The target is a TipAS antibiotic-recognition domain-containing protein from Coprococcus hominis, possibly just one domain of it. Its site is mostly helical and rich in hydrophobic side chains.

Target sequence: MKKVLTPTLRNSLSGDAQNLVKRIQEYITQNLYTCTNKILRGLGKMYSGGGDITTNIDAYGGEGTAIFVANAIEIYCDNAE

Starting antibody Fv: VH: QVQLVQSGAEVKKPGSSVKVSCKASGGTISNYLISWVRQAPGQGLEWMGWIISGNDITNYAQKFQGRVIITADESSNTAYMELNSLKSEDTAVYYCAKSDMLTIIGDGFDFHFYFDIWGQGTMVTVSS VL: DIVLTQTPLSLPVSLGDQASISCRSSQSVFKLFGNTQLHWYLQKPGQSPKLLIYKVSNRYSGVPDRFSGSGSGTDFTLKISRVEAEDLGVYFCSQLQKRLRFTFGAGTKLELK

Computed backbone of the complex, before any changes:
């Protein structure tokens, strides 16, 4: 998780980023609610949508963190067909 | 400065239904988990269910399964809770409350699945 | 669902007293990404509940440092080091369990002697 989200490893296409998104989706599905790709896309759009959530994510992870995560989610969901 | 403003008090007869609204301002309802929690007079808090309107999913407490319907209208930024087949024991103050969705903090995800903003409450009285 | 048992149900105090409120769960409280999902709310008379402590020990924004939370597994405690008049009301513990389901304790009323 930390390694994928650091500024030095911000490649949303990377195998590490894609595997992290997959593990998050599986963890949410197992523990919280069924996290379909449609739902996961919605979460990604919320994170990169600008408002308070985007600002809070970037405050914790540095500028561009929210967009990195949103892009990784979108790529993951696109590849699942 | 998110605020949740609920509809006014209701007096209902047994067997009828009630629909309480919860309008968000200062934020977008599709970004939140919206829960409904009730409190009978002099009693504690009881979670009824939630909706994630941006993802079209709901979950209901077992006690209310089959009687409660939680919905949302993103165009009006409003969530609704409908409780059917009312009984006198359904007399309570009904609150909506929000949680933020998943965020990223430090070495991992930080989840905010606690109720950080509450509506003012809606009294529903069920009596003959 | 997990049952939360709060003790005492009523806690009479004088202003300036230390107060301690217990919350015991019927099962170990769920850890979501390693964070124990046990929270505390305060409901002042005539008001909606307000978040006080989240994830066992973290004070929510604006909560004074005289409030502290502790515990693990099934046993949790909220402490107030020096009770002030604004602290009076009913304290609820709450938990999140798997499938994003919530329960509350019955509440502890903090009131003047």

Numbering is sequential along each chain. Residues marked heavy or light are the binder's, and all others are the target's. Every structure and binding outcome here is predicted from a modelled interface, not measured.

Round 1 puts glutamate in place of heavy Asp107, leucine in place of light Phe30 and arginine in place of light Lys31. Once these are introduced, predicted binding weakens. Only light Phe30 had substantial contact, with Asn31, but the variant cannot be placed reliably, so the cause is unclear. The starting design remains the running best.

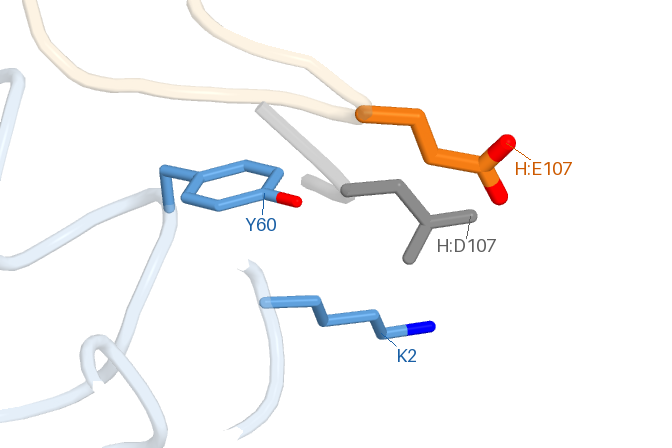
Glutamate in place of heavy Asp107, with Lys2 and Tyr60; old side chains are gray, new ones orange and target residues blue. Each close-up shows one of several predicted models, with close polar atoms joined by dashes; only those that persist from model to model count as bonds in the text.

Round 2 tries phenylalanine in place of heavy Gly54 and leucine in place of heavy Asn55, both in CDR-H2. The pair is likely very beneficial for binding. The ring covers Gly42, Lys45 and Met46 where glycine made no lasting contact, while leucine keeps Ile39 and adds Gly42, Leu43 and Met46. Gly42 has no side chain, which probably leaves room for hydrophobic bulk against this helix. Both replacements carry forward.

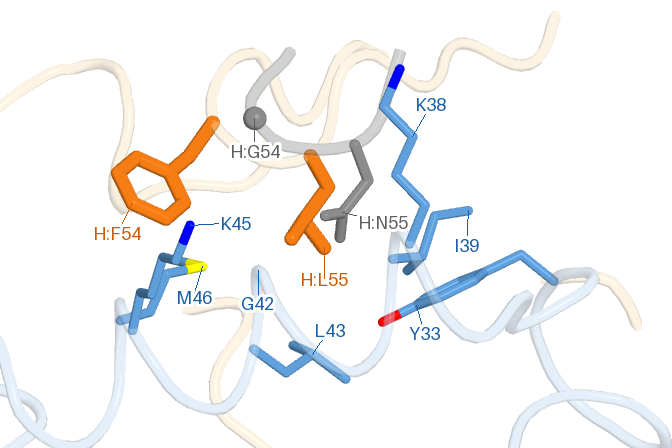
Heavy Phe54 and Leu55, with Ile39, Gly42, Leu43, Lys45 and Met46.

Round 3 brings glutamate in place of both heavy Phe54 and heavy Gly106, and glutamine in place of heavy Gly108. Predicted affinity stays about level. Heavy Glu54 leaves Gly42 but keeps Met46 and forms a salt bridge with Lys45, perhaps offsetting the lost packing. The other two only graze the target. None is kept.

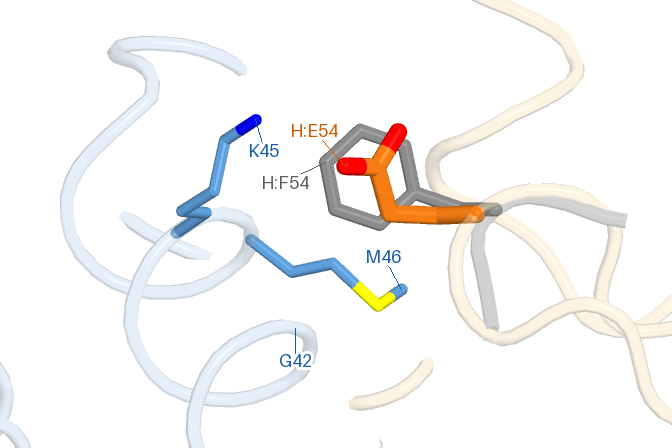
Glutamate in place of heavy Phe54, with Gly42, Lys45 and Met46.

Round 4 uses valine in place of heavy Ile57 and phenylalanine in place of heavy Leu102. Owing to these, the modelled complex weakens sharply. Valine retains Tyr33 and Ile39, but the CDR-H3 phenylalanine finds no stable contact where leucine met Tyr47, Ile53 and Ile57. The ring apparently fails to settle in this version of the loop, and the pair is dropped.

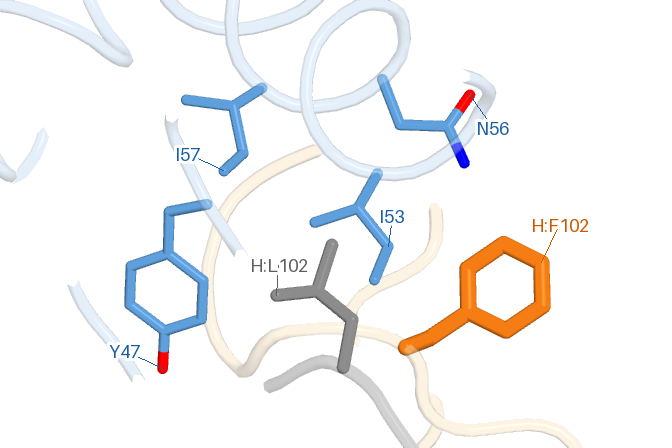
Phenylalanine in place of heavy Leu102, with Tyr47, Ile53 and Ile57.

Round 5 puts tryptophan in place of heavy Phe54, tyrosine in place of light Phe33 and arginine in place of light Leu100. With these, the binder is predicted to be much weaker. The old residues lay against the Gly42 helix, Tyr27 and Tyr33, respectively. Extra bulk or charge may disturb them, but no dependable pose emerges to check. The running best stands.

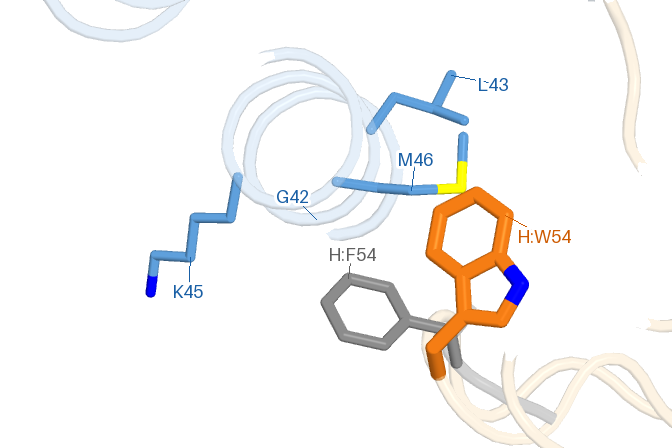
Tryptophan in place of heavy Phe54, with Gly42, Lys45 and Met46.

Round 6 tries valine in place of both heavy Thr103 and heavy Gly108, and asparagine in place of light Phe33. Together they are likely beneficial for binding. Light Asn33 gives up the ring's packing on Tyr27 but keeps the backbone hydrogen bond, and heavy Phe111 now rests against that tyrosine. The valines make little or no contact, so the gain is hard to assign. All three carry forward.

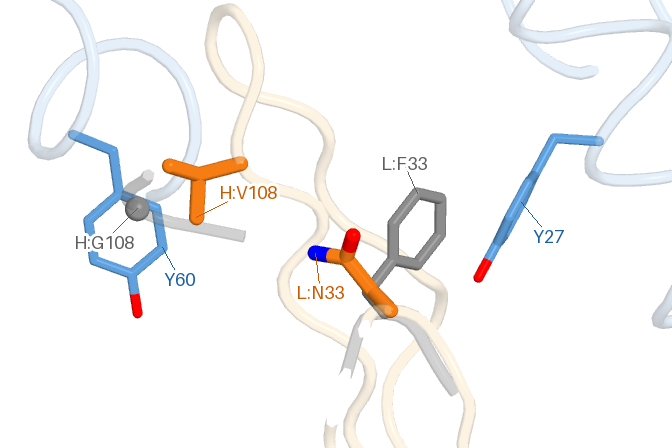
Light Asn33 and heavy Val108, with Tyr27 and Tyr60.

Round 7 brings valine in place of heavy Ile57 and threonine in place of heavy Val103. Predicted affinity declines. Valine still meets Tyr33 and Ile39, and threonine brushes Asn56 instead of Ile57. CDR-H3 even gains contacts with Tyr47 and Tyr60, leaving the decline unexplained. Neither is kept.

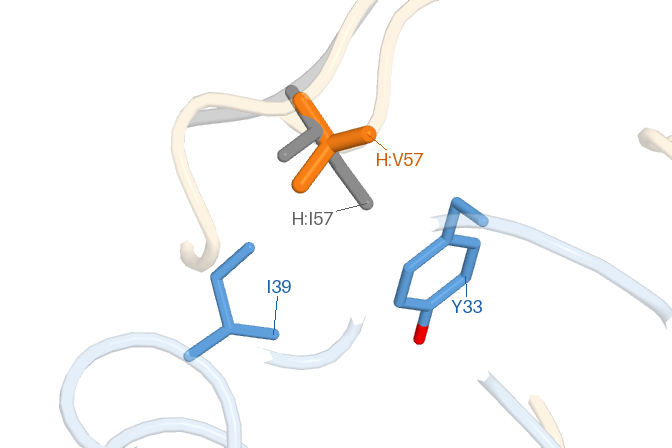
Valine in place of heavy Ile57, with Tyr33 and Ile39.

Round 8 uses aspartate in place of heavy Ile57, methionine in place of heavy His112 and tyrosine in place of light Arg99. The modelled complex weakens greatly. The tyrosine adds contacts along Gln30 to Leu32 and the methionine makes none, but the aspartate loses Ile39 and scarcely reaches Tyr33. The binder shifts, taking heavy Leu55 off Gly42 and Leu43. A charge probably suits this hydrophobic patch poorly. All are discarded.

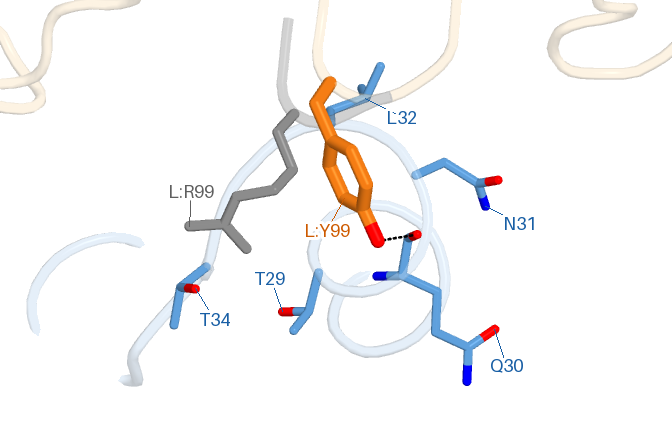
Tyrosine in place of light Arg99, with Gln30, Asn31 and Leu32.

Round 9 puts glutamate in place of heavy Phe54, valine in place of heavy Met101 and methionine in place of light Leu32. Once they are introduced, predicted binding is about unchanged. The Lys45 salt bridge reappears, perhaps compensating as valine keeps Met46 but loses Ile53, and methionine loosens the hold on Tyr27 and Leu32. The running best stays.

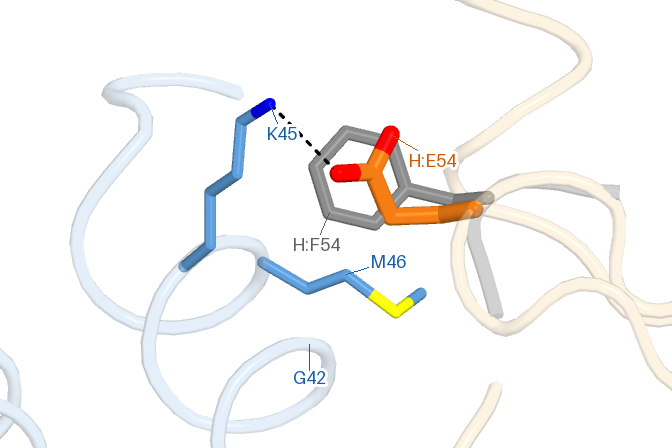
Glutamate in place of heavy Phe54, with Gly42, Lys45 and Met46.

Round 10 tries leucine in place of both heavy Ile57 and heavy Phe111, and proline in place of light Arg99. The set is likely detrimental to binding. Heavy Leu57 preserves its contacts, but heavy Leu111 loses Leu32 and only skims Tyr27. Proline, which has no backbone NH, loses the main-chain hydrogen bond with Asn31. Either loss could matter, and nothing is kept.

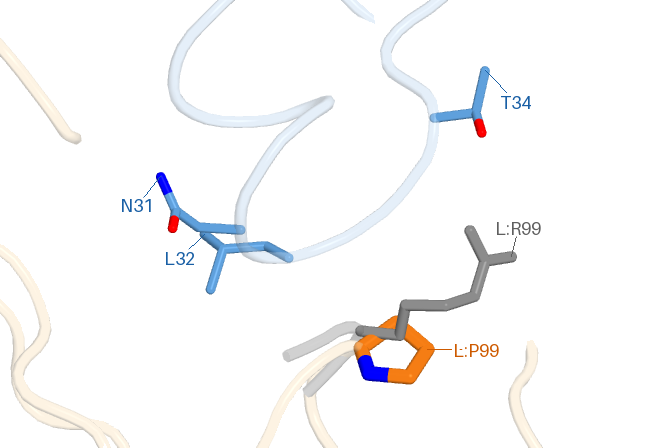
Proline in place of light Arg99, with Asn31, Leu32 and Thr34.

Round 11 brings threonine in place of heavy Ile52 and isoleucine in place of heavy Phe54. Predicted affinity falls steeply. Threonine gives up only a faint touch on Tyr33, whereas isoleucine loses Gly42 and Lys45, and heavy Leu55 slips off Met46. Hydrophobicity alone seems insufficient without the reach to Lys45. Both are dropped.

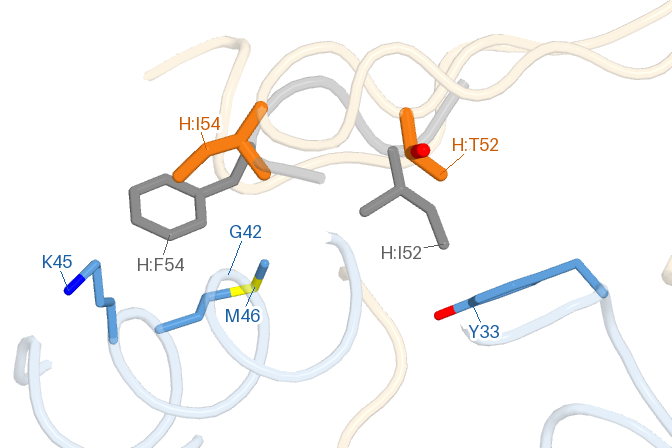
Heavy Ile54 and Thr52, with Tyr33, Gly42, Lys45 and Met46.

Round 12 uses valine in place of heavy Ile57, asparagine in place of heavy Asp100 and phenylalanine in place of heavy Leu102. Owing to these, the modelled complex strengthens. Where leucine now met only Ile28, the ring nestles among Ile28, Leu32, Tyr33 and Leu43, and its backbone hydrogen-bonds to Tyr47. Valine keeps its contacts and asparagine makes none. Round 4 included the same valine and phenylalanine, so removing the aspartate's charge, or the round 6 replacements, may let the loop seat differently. All three carry forward.

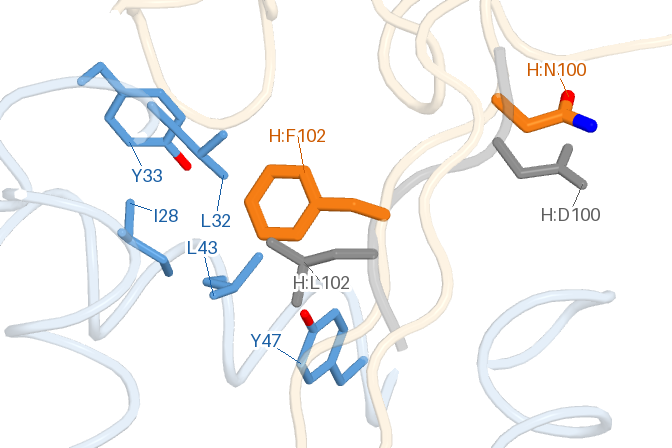
Heavy Phe102 and Asn100, with Ile28, Leu32, Tyr33, Leu43 and Tyr47.

Round 13 puts leucine in place of heavy Phe102, asparagine in place of light Phe30 and threonine in place of light Lys98. With these, the binder is predicted to be far weaker. Leucine abandons the hydrophobic cluster, and heavy Ile104 loses Tyr27 and Tyr47, suggesting that the ring anchors this loop. Light Asn30 also lets go of Asn31, while the threonine changes little. None is kept.

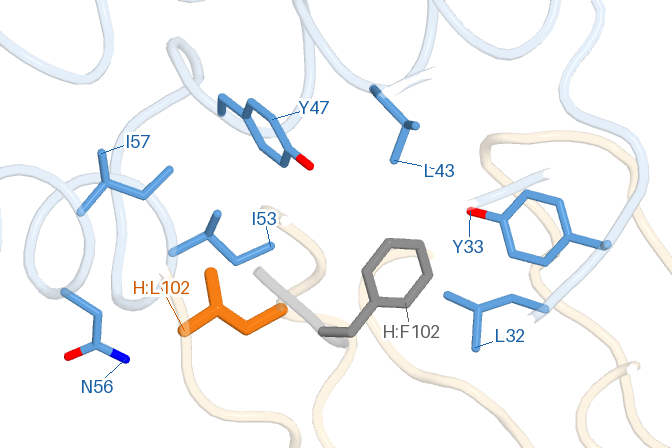
Leucine in place of heavy Phe102, with Leu32, Tyr33, Leu43, Tyr47 and Ile53.

Round 14 tries tyrosine in place of heavy Val57, tryptophan in place of heavy Asp107 and leucine in place of light Lys98. These are likely very detrimental to binding. The valine sat against Tyr33 and Ile39, while the others were peripheral. Large rings might crowd the interface, but the pose is too uncertain to tell. The running best stands.

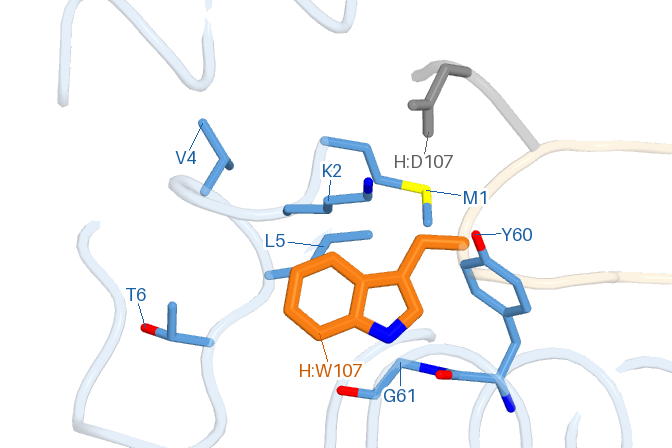
Tryptophan in place of heavy Asp107, laid onto the earlier pose, with Met1, Lys2 and Tyr60.

Round 15 brings threonine in place of both heavy Phe54 and heavy Leu55, and proline in place of light Leu100. Predicted affinity drops sharply. The short, polar threonines largely uncover Gly42, Lys45 and Met46, and proline eases off Leu32. Heavy Phe102 also loses Leu32, Tyr33 and its hydrogen bond, hinting that these loops support one another. All are discarded.

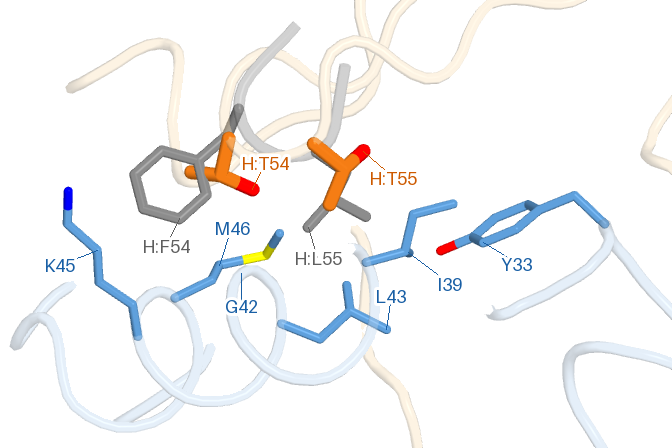
Heavy Thr54 and Thr55, with Ile39, Gly42, Leu43, Lys45 and Met46.

Round 16 uses phenylalanine in place of heavy Trp50, tyrosine in place of heavy Phe54 and threonine in place of light Leu32. The modelled complex weakens. Tyrosine preserves the old ring's contacts, but heavy Phe50 no longer reaches Tyr33, and light Thr32 retains only a slight touch on Tyr27. These two smaller side chains are the likelier cause. Nothing is kept.

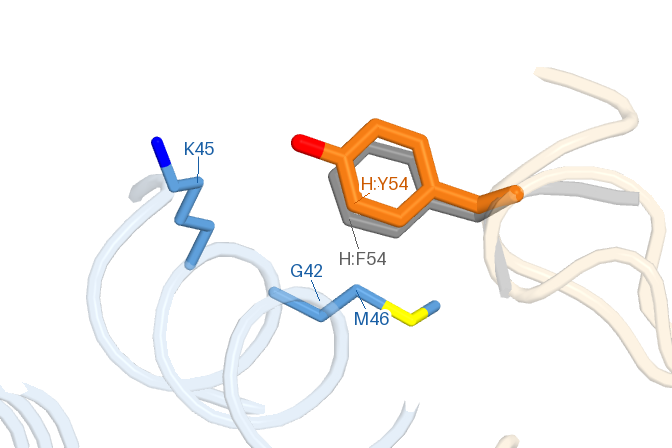
Tyrosine in place of heavy Phe54, with Gly42, Lys45 and Met46.

The best design overall comes from round 12 and also carries the replacements of rounds 2 and 6. It has a confidently modelled interface and is predicted to bind far better than the start.

Final design: VH: QVQLVQSGAEVKKPGSSVKVSCKASGGTISNYLISWVRQAPGQGLEWMGWIISFLDVTNYAQKFQGRVIITADESSNTAYMELNSLKSEDTAVYYCAKSNMFVIIGDVFDFHFYFDIWGQGTMVTVSS VL: DIVLTQTPLSLPVSLGDQASISCRSSQSVFKLNGNTQLHWYLQKPGQSPKLLIYKVSNRYSGVPDRFSGSGSGTDFTLKISRVEAEDLGVYFCSQLQKRLRFTFGAGTKLELK

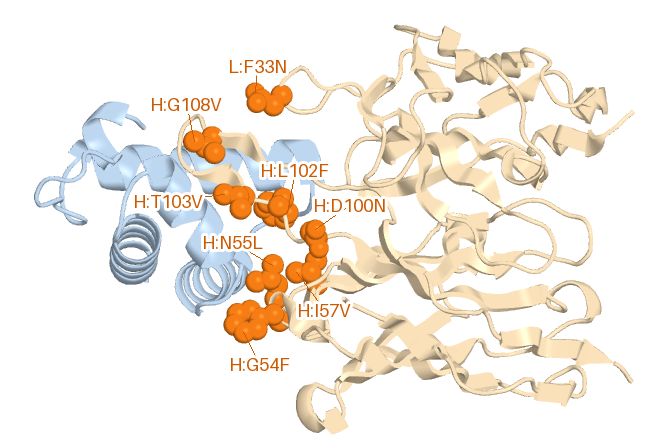
The whole final complex, with the target pale blue, the binder pale orange and side chains that differ from the start as orange spheres.

For this target, the predictions favor broad hydrophobic coverage, though every replacement was tested alongside others. CDR-H2 covers the helix from Ile39 to Met46 with heavy Phe54 and Leu55. Glutamate appears tolerable at heavy 54, where it pairs with Lys45. Tyr33 takes the large ring of heavy Trp50 and a modest aliphatic side chain at heavy 57. In CDR-H3, heavy Phe102 fills the space among Ile28, Leu32, Tyr33 and Leu43, but only in a suitable loop, here with heavy Asn100, Val103 and Val108. Heavy Ile104 and Ile105 extend the nonpolar surface around Tyr47. Heavy Phe111 and light Phe30 and Leu32 cover the stretch from Tyr27 to Leu32, where light Asn33 and Arg99 add backbone hydrogen bonds.

The predictions disfavor designs with isoleucine, threonine or tryptophan at heavy 54, aspartate or tyrosine at heavy 57, or proline at light 99 or 100. They also discourage trading the hydrophobic residues around Tyr27 and Tyr33 for much smaller or polar ones, apart from light 33, whose backbone bond survives without a ring.